User: The target is the iron-sulfur cluster assembly enzyme IscU: MSLVRNSSRLLRSQLKRVQSVPVALYHENVVEHYENPRNVGSLDKKDVTVGTGLVGAPACGDVMKLQIKVDENGKIVDAKFKTFGCGSAIASSSLATEWVKGKSIDEAGKLKNTDIAKELRLPPVKLHCSMLAEDAIKAALADYKVKQQKKVAN

The starting minibinder is: ERLLFEKEFRFKKDGHIFYLLVRIYEDDNGKESYELTLREKDEPHESEMDFDDKEEFLEVLEFIIRLFNQ

Predicted complex (target, then binder):
Amino acid sequence: MSLVRNSSRLLRSQLKRVQSVPVALYHENVVEHYENPRNVGSLDKKDVTVGTGLVGAPACGDVMKLQIKVDENGKIVDAKFKTFGCGSAIASSSLATEWVKGKSIDEAGKLKNTDIAKELRLPPVKLHCSMLAEDAIKAALADYKVKQQKKVAN
Amino acid sequence: ERLLFEKEFRFKKDGHIFYLLVRIYEDDNGKESYELTLREKDEPHESEMDFDDKEEFLEVLEFIIRLFNQ
């Protein structure tokens, strides 16, 4: 048995979030991502190669923190997230981080909420979750680009 | 693991009521960890973020407070 305390606490939190929603209402890709989220965690915000996006939708109670680490060739080599929200918000964050890993920052910037929503088969009432994930990616990319502009100027 | 601090904040935003529960824990080695739980009134479930880093925790906490006070 693993003694990873943070993983244990996070796992309990994930299970609590989805207790009241019937699994049959979500596409299997949503269920897979929120039961087994990829890339949960954080990166060092002070690392100049790390871009951080922190976004939210207060009317829905969704808050998303998403971070990317970019190598010297402009490729995203790591991505991490932490999200408040429903199962769709977690699944959107999980898919988005998984999707952008291995991509260039230019390719990641082309990610659209409609691509996330299509892959997850999100119902219309949950489309805002995919929009927030796109916003989080774009915020992380913008933060990274600002850090690179300052690095070059200095 | 023991609980060092617990406080609940209530926010009203656009007719919705949210509760933010802040908890700070200490492990057997004296290392602190941080938990934010967000719940909307009358919703059957809640969501949670966990942190090992105090600066990250404070950043997210400040963001949530600003977001709900707009």

Where do they meet?

Advisor: The binder's four-stranded sheet and helix face target strands carrying L54, V63, K65, K82 and F84. Nearby lie the target's P58 and a helix bearing R9, R12 and K16. Every structure and outcome here is computed, with none measured experimentally.

User: What happens if the binder takes E1->K and E48->R?

Advisor: E1, at the chain's start, grazes target R9, and E48, on strand 4, hydrogen-bonds to target S13. The mutant is expected to bind about as well as the start, which remains the running best. The binder shifts, K1 finds no lasting partner, and R48 brushes target F84. Neither glutamate seems essential.

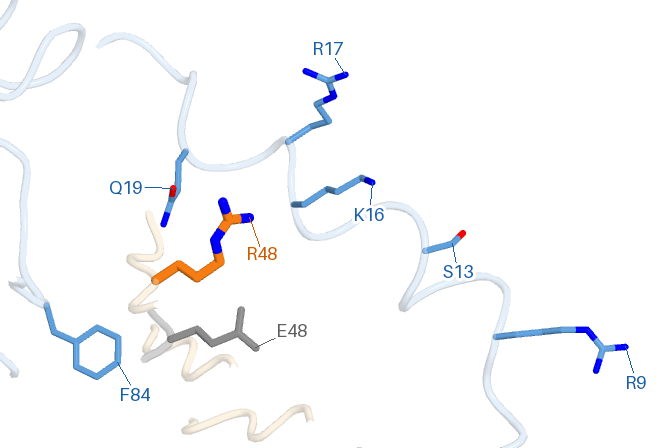
E48->R near target S13, K16 and F84, with the old side chain gray, the new one orange and target residues blue. In every panel, a dashed line is a polar contact in that particular model; the discussion ignores those that don't recur across predictions.

User: And E48->N alone?

Advisor: This replaces the same partner of target S13, and no change in stability is predicted. N48 only skims the target, while binder S33 gains a hydrogen bond to target R9, possibly compensating.

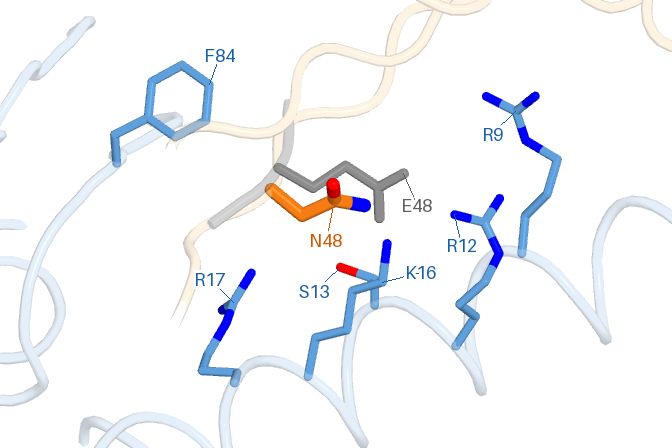
E48->N beside target R12, S13 and K16.

User: How about F18->H with D28->Q?

Advisor: F18, on strand 2, rests against target G61, while D28 lies in a loop without lasting target contact. Predicted binding holds level. H18 only grazes target P58 and G61, and Q28 stays clear, so snug packing at 18 may be dispensable.

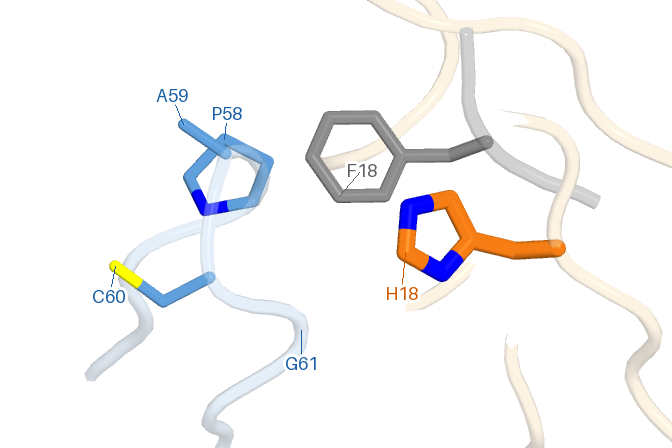
F18->H near target P58 and G61.

User: What does L38->D do?

Advisor: L38, on strand 3, packs against target G61 and F84. The complex is predicted to be about as stable as before. D38 still meets F84, but the binder repositions: its L36 and S47 leave that ring and its L20 arrives. This rearrangement may offset the cost of placing charge beside a hydrophobic surface.

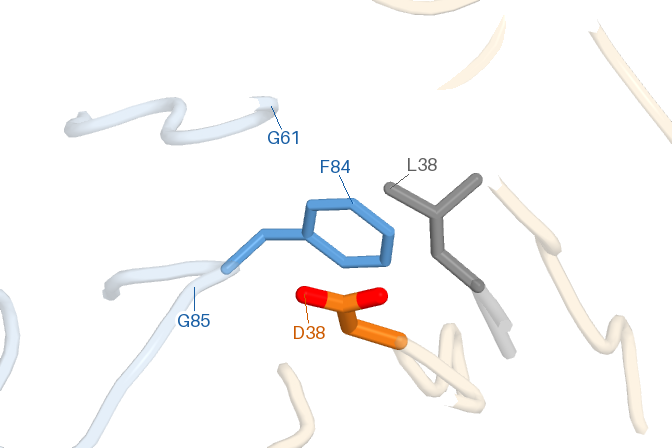
L38->D beside target G61 and F84.

User: What about P44->K plus E56->M?

Advisor: Loop residue P44 has no steady partner, while helix residue E56 forms salt bridges with target K65 and K82. The pair is predicted to destabilize the complex severely. No reliable binding arrangement emerges. Methionine cannot pair with those lysines, a plausible cause, though the loop swap could contribute.

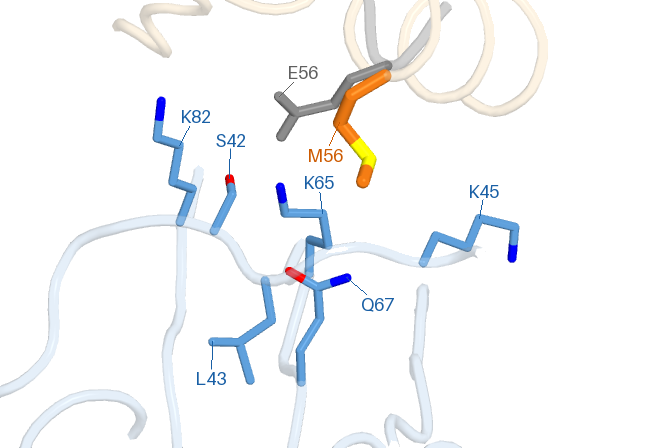
E56->M near target K65 and K82.

User: And I17->T with P44->G?

Advisor: Neither I17, on strand 2, nor P44 holds onto the target. This mutant is expected to be neither a stronger nor a weaker binder. T17 stays uninvolved, the G44 backbone hydrogen-bonds to target Q19, and binder H45 settles against Q19 too. Proline is apparently unnecessary here.

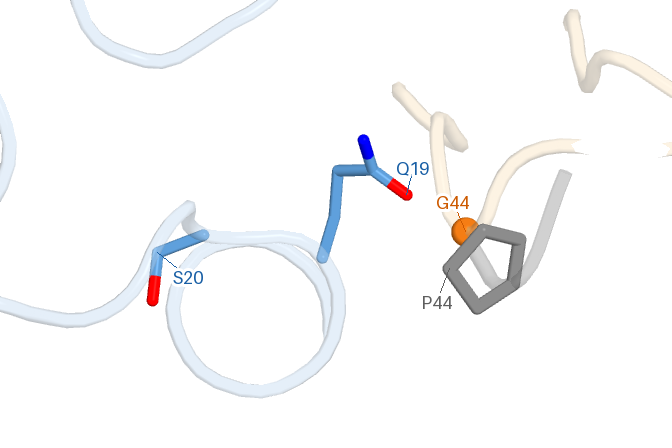
P44->G near target Q19 and S20.

User: How does L38->M fare?

Advisor: It replaces the leucine touching target G61 and F84. The swap is predicted to stabilize the complex, making this mutant the running best. M38 keeps only the F84 contact. Flexible methionine may fit the ring better, but since aspartate is tolerated too, hydrophobicity alone is an incomplete explanation.

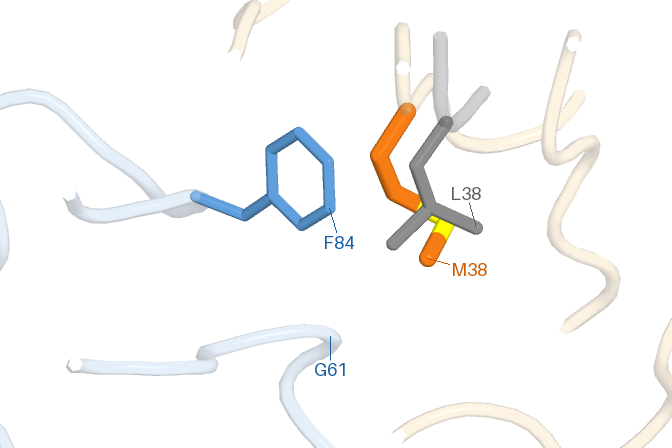
L38->M beside target G61 and F84.

User: With M38 in place, what about F51->W?

Advisor: F51, on strand 4, lightly touches target R9 and K82. A weaker binder is expected, so the swap is dropped. W51 grazes K82, and binder E56 loses its salt bridge to that lysine. The larger ring may disturb the local fit.

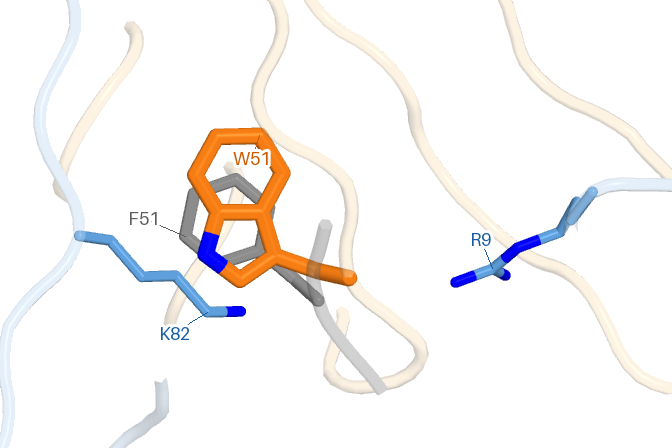
F51->W near target R9 and K82.

User: And E48->R on its own?

Advisor: In the running best, E48 forms a salt bridge with target K16. Reversing its charge leaves predicted stability essentially unchanged. R48 makes only glancing contacts, including target R9 and R12, suggesting that the bridge contributes little.

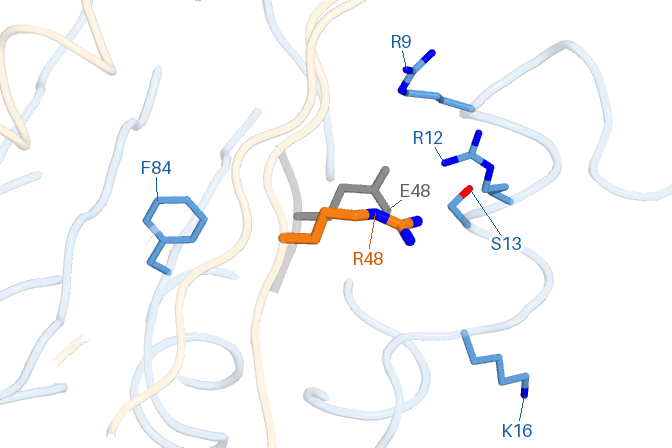
E48->R among target R9, R12 and K16.

User: What about D14->N?

Advisor: D14 sits in a loop against target A59. The mutant is expected to match the running best. N14 touches A59 more faintly, and since alanine offers no charge to pair with, neutralizing this position probably costs little.

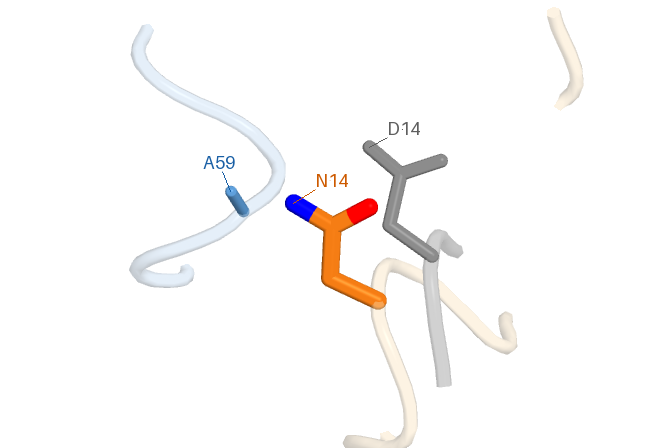
D14->N beside target A59.

User: How about E35->D together with F63->R?

Advisor: E35, on strand 3, brushes target R9, while F63, on the helix, lies against target L54, V55 and V63. The mutant is expected to be a far weaker binder. It finds no dependable placement. Forcing charged arginine onto that hydrophobic patch is the likelier cause, although neither swap is tested alone.

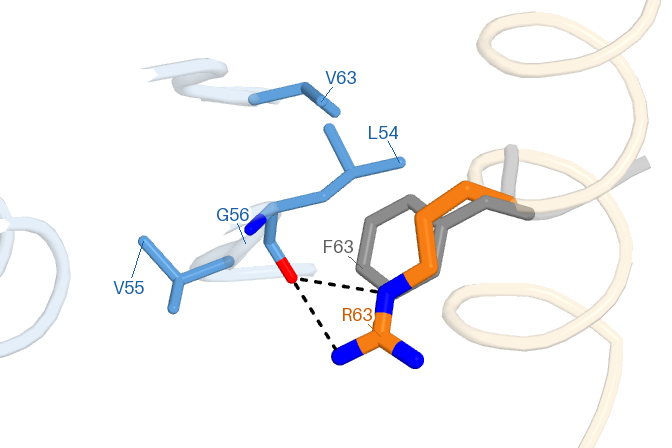
F63->R by target L54, V55 and V63.

User: And E48->Q?

Advisor: This replaces the glutamate paired with target K16, with no predicted effect on stability. Q48 merely skims target K16, R17 and F84. Like asparagine and arginine, glutamine suggests that this position needs no negative charge.

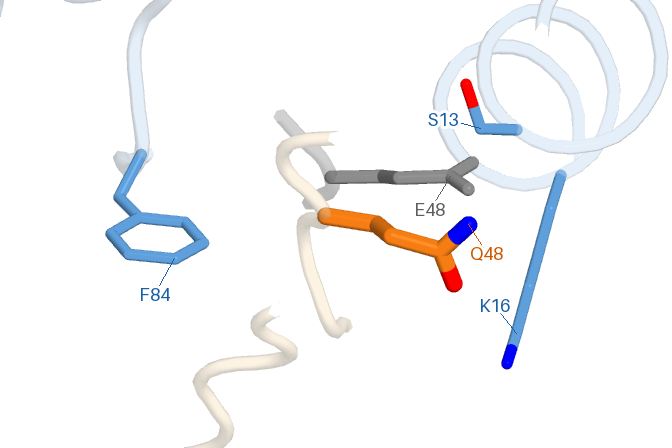
E48->Q near target S13, K16 and F84.

User: What does L61->K do?

Advisor: L61 is on the helix and makes no steady target contact. The mutant is expected to be a stronger binder and becomes the running best. K61 also stays off the target, but binder E35 gains a salt bridge with target R9, and binder F68 meets target V63. The benefit seems indirect, perhaps through how the helix sits.

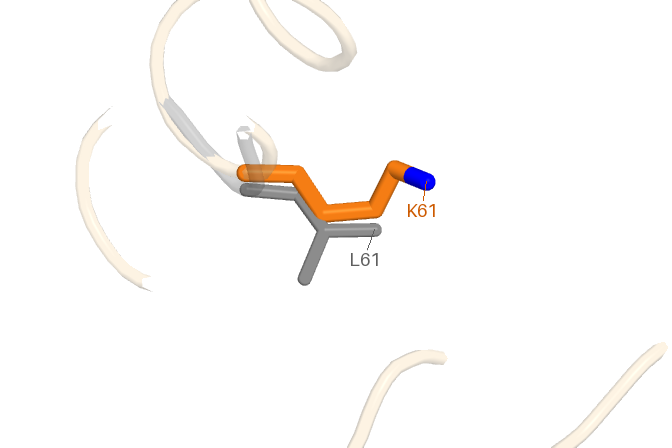
L61->K, with no target residue close enough to draw.

User: Keeping M38 and K61, what about E55->D and I64->T?

Advisor: Both are on the helix, where E55 forms a salt bridge with target K46 and I64 packs against target V63 and F84. Together the swaps are predicted to stabilize the complex, and both join the running best. D55 hardly reaches K46, while T64 keeps both partners. Binder E59 gains contact with target L54, and binder F68 leaves V63. Shorter side chains may let the helix reseat, but neither swap can take the credit alone.

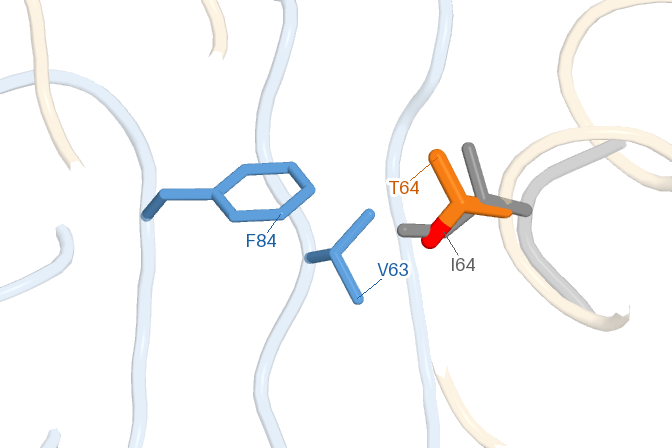
I64->T against target V63 and F84.

User: And H45->A?

Advisor: H45, in a loop, now leans on target V18. Expected binding stays about the same. A45 only brushes target R17, so the histidine's packing appears expendable.

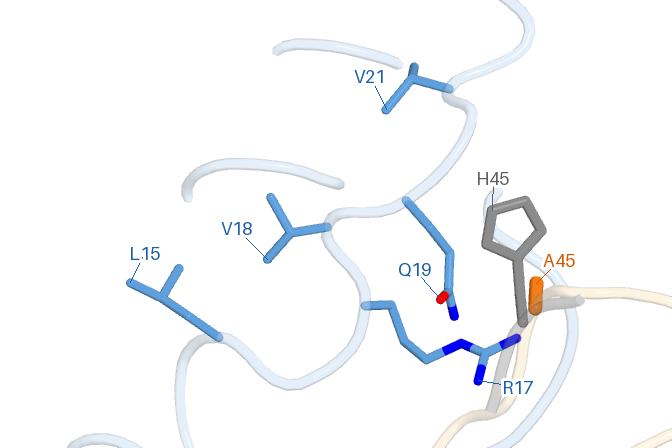
H45->A near target R17 and V18.

User: What about T64->V?

Advisor: T64 nestles against target V63 and F84. The swap is predicted neither to stabilize nor to destabilize the complex. V64 keeps both contacts, while binder H45 gains some and binder L36 and E59 lose some. Valine resembles threonine in shape, suggesting that the hydroxyl is unnecessary.

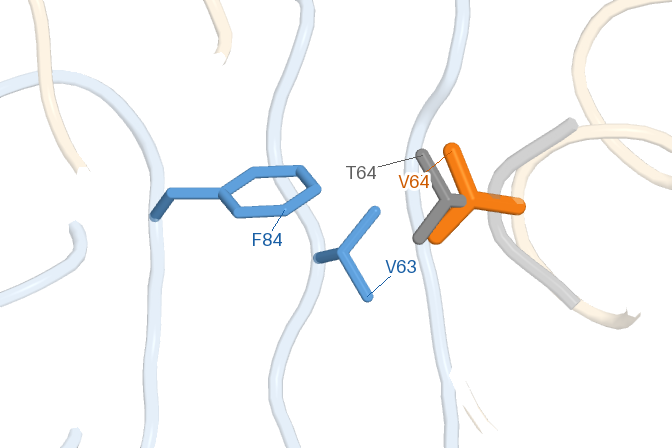
T64->V against target V63 and F84.

User: How do Y25->F and E48->R fare together?

Advisor: Y25, on strand 2, grazes target R12, and E48 pairs with target K16. The prediction is again on par with the running best. The binder shifts, F25 has no stable partner, and R48 skims target T83 and F84. Neither original contact seems important.

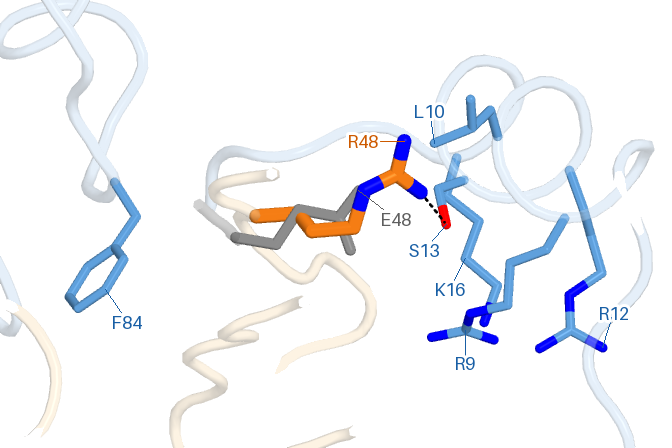
E48->R near target K16 and F84.

User: And F51->N?

Advisor: F51 now packs against target K82. This swap is predicted to destabilize the complex greatly. No convincing bound structure remains. With tryptophan also unfavorable, the position probably needs phenylalanine's size and nonpolar character, whether to cushion the lysine or to support the binder's own fold.

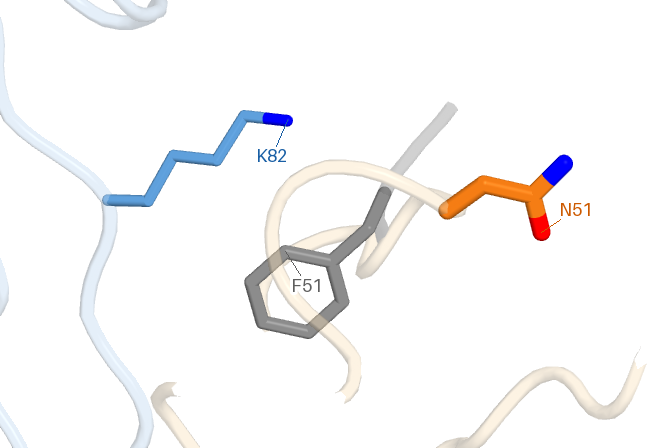
F51->N near target K82.

User: Which design comes out best overall?

Advisor: The one carrying L38->M, E55->D, L61->K and I64->T, which is expected to be a far stronger binder than the start and has a confidently modelled interface: ERLLFEKEFRFKKDGHIFYLLVRIYEDDNGKESYELTMREKDEPHESEMDFDDKDEFLEVKEFTIRLFNQ

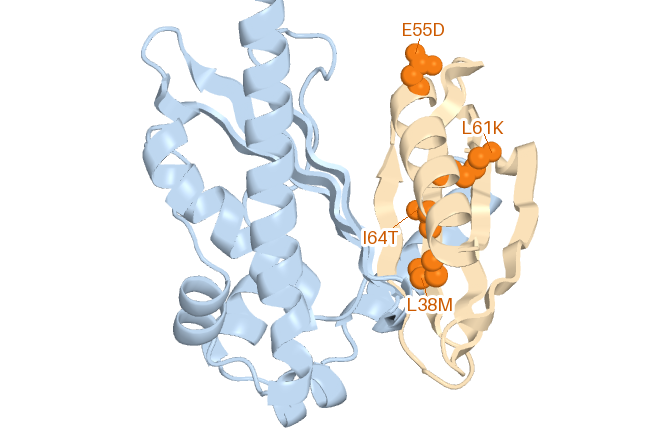
The whole final complex, with the target pale blue, the binder pale orange and side chains that differ from the start as orange spheres.

User: So what does this target want from a binder?

Advisor: The predictions favor a largely nonpolar face over target L54, V63 and F84. Binder L20, L36, M38, M49, F63 and T64 supply it, with L67 and F68 reaching target P58. Methionine does best of those tried at 38, and threonine or valine suits 64. Away from the interface, lysine is favored over leucine at 61.

Around that face, the modelled complex pairs acidic side chains with basic ones: binder E56 with target K65 and K82, E59 with target K45, and D50 with target R9. Binder strand 4 also hydrogen-bonds to the target backbone at K82 and G85, while binder positions 14, 45 and 48 tolerate the swaps tried.

The predictions favor keeping phenylalanine at 51, avoiding both a bulkier ring and a small polar residue. They also argue against removing the charge at 56 or adding one at 63, though both warnings rest on paired swaps.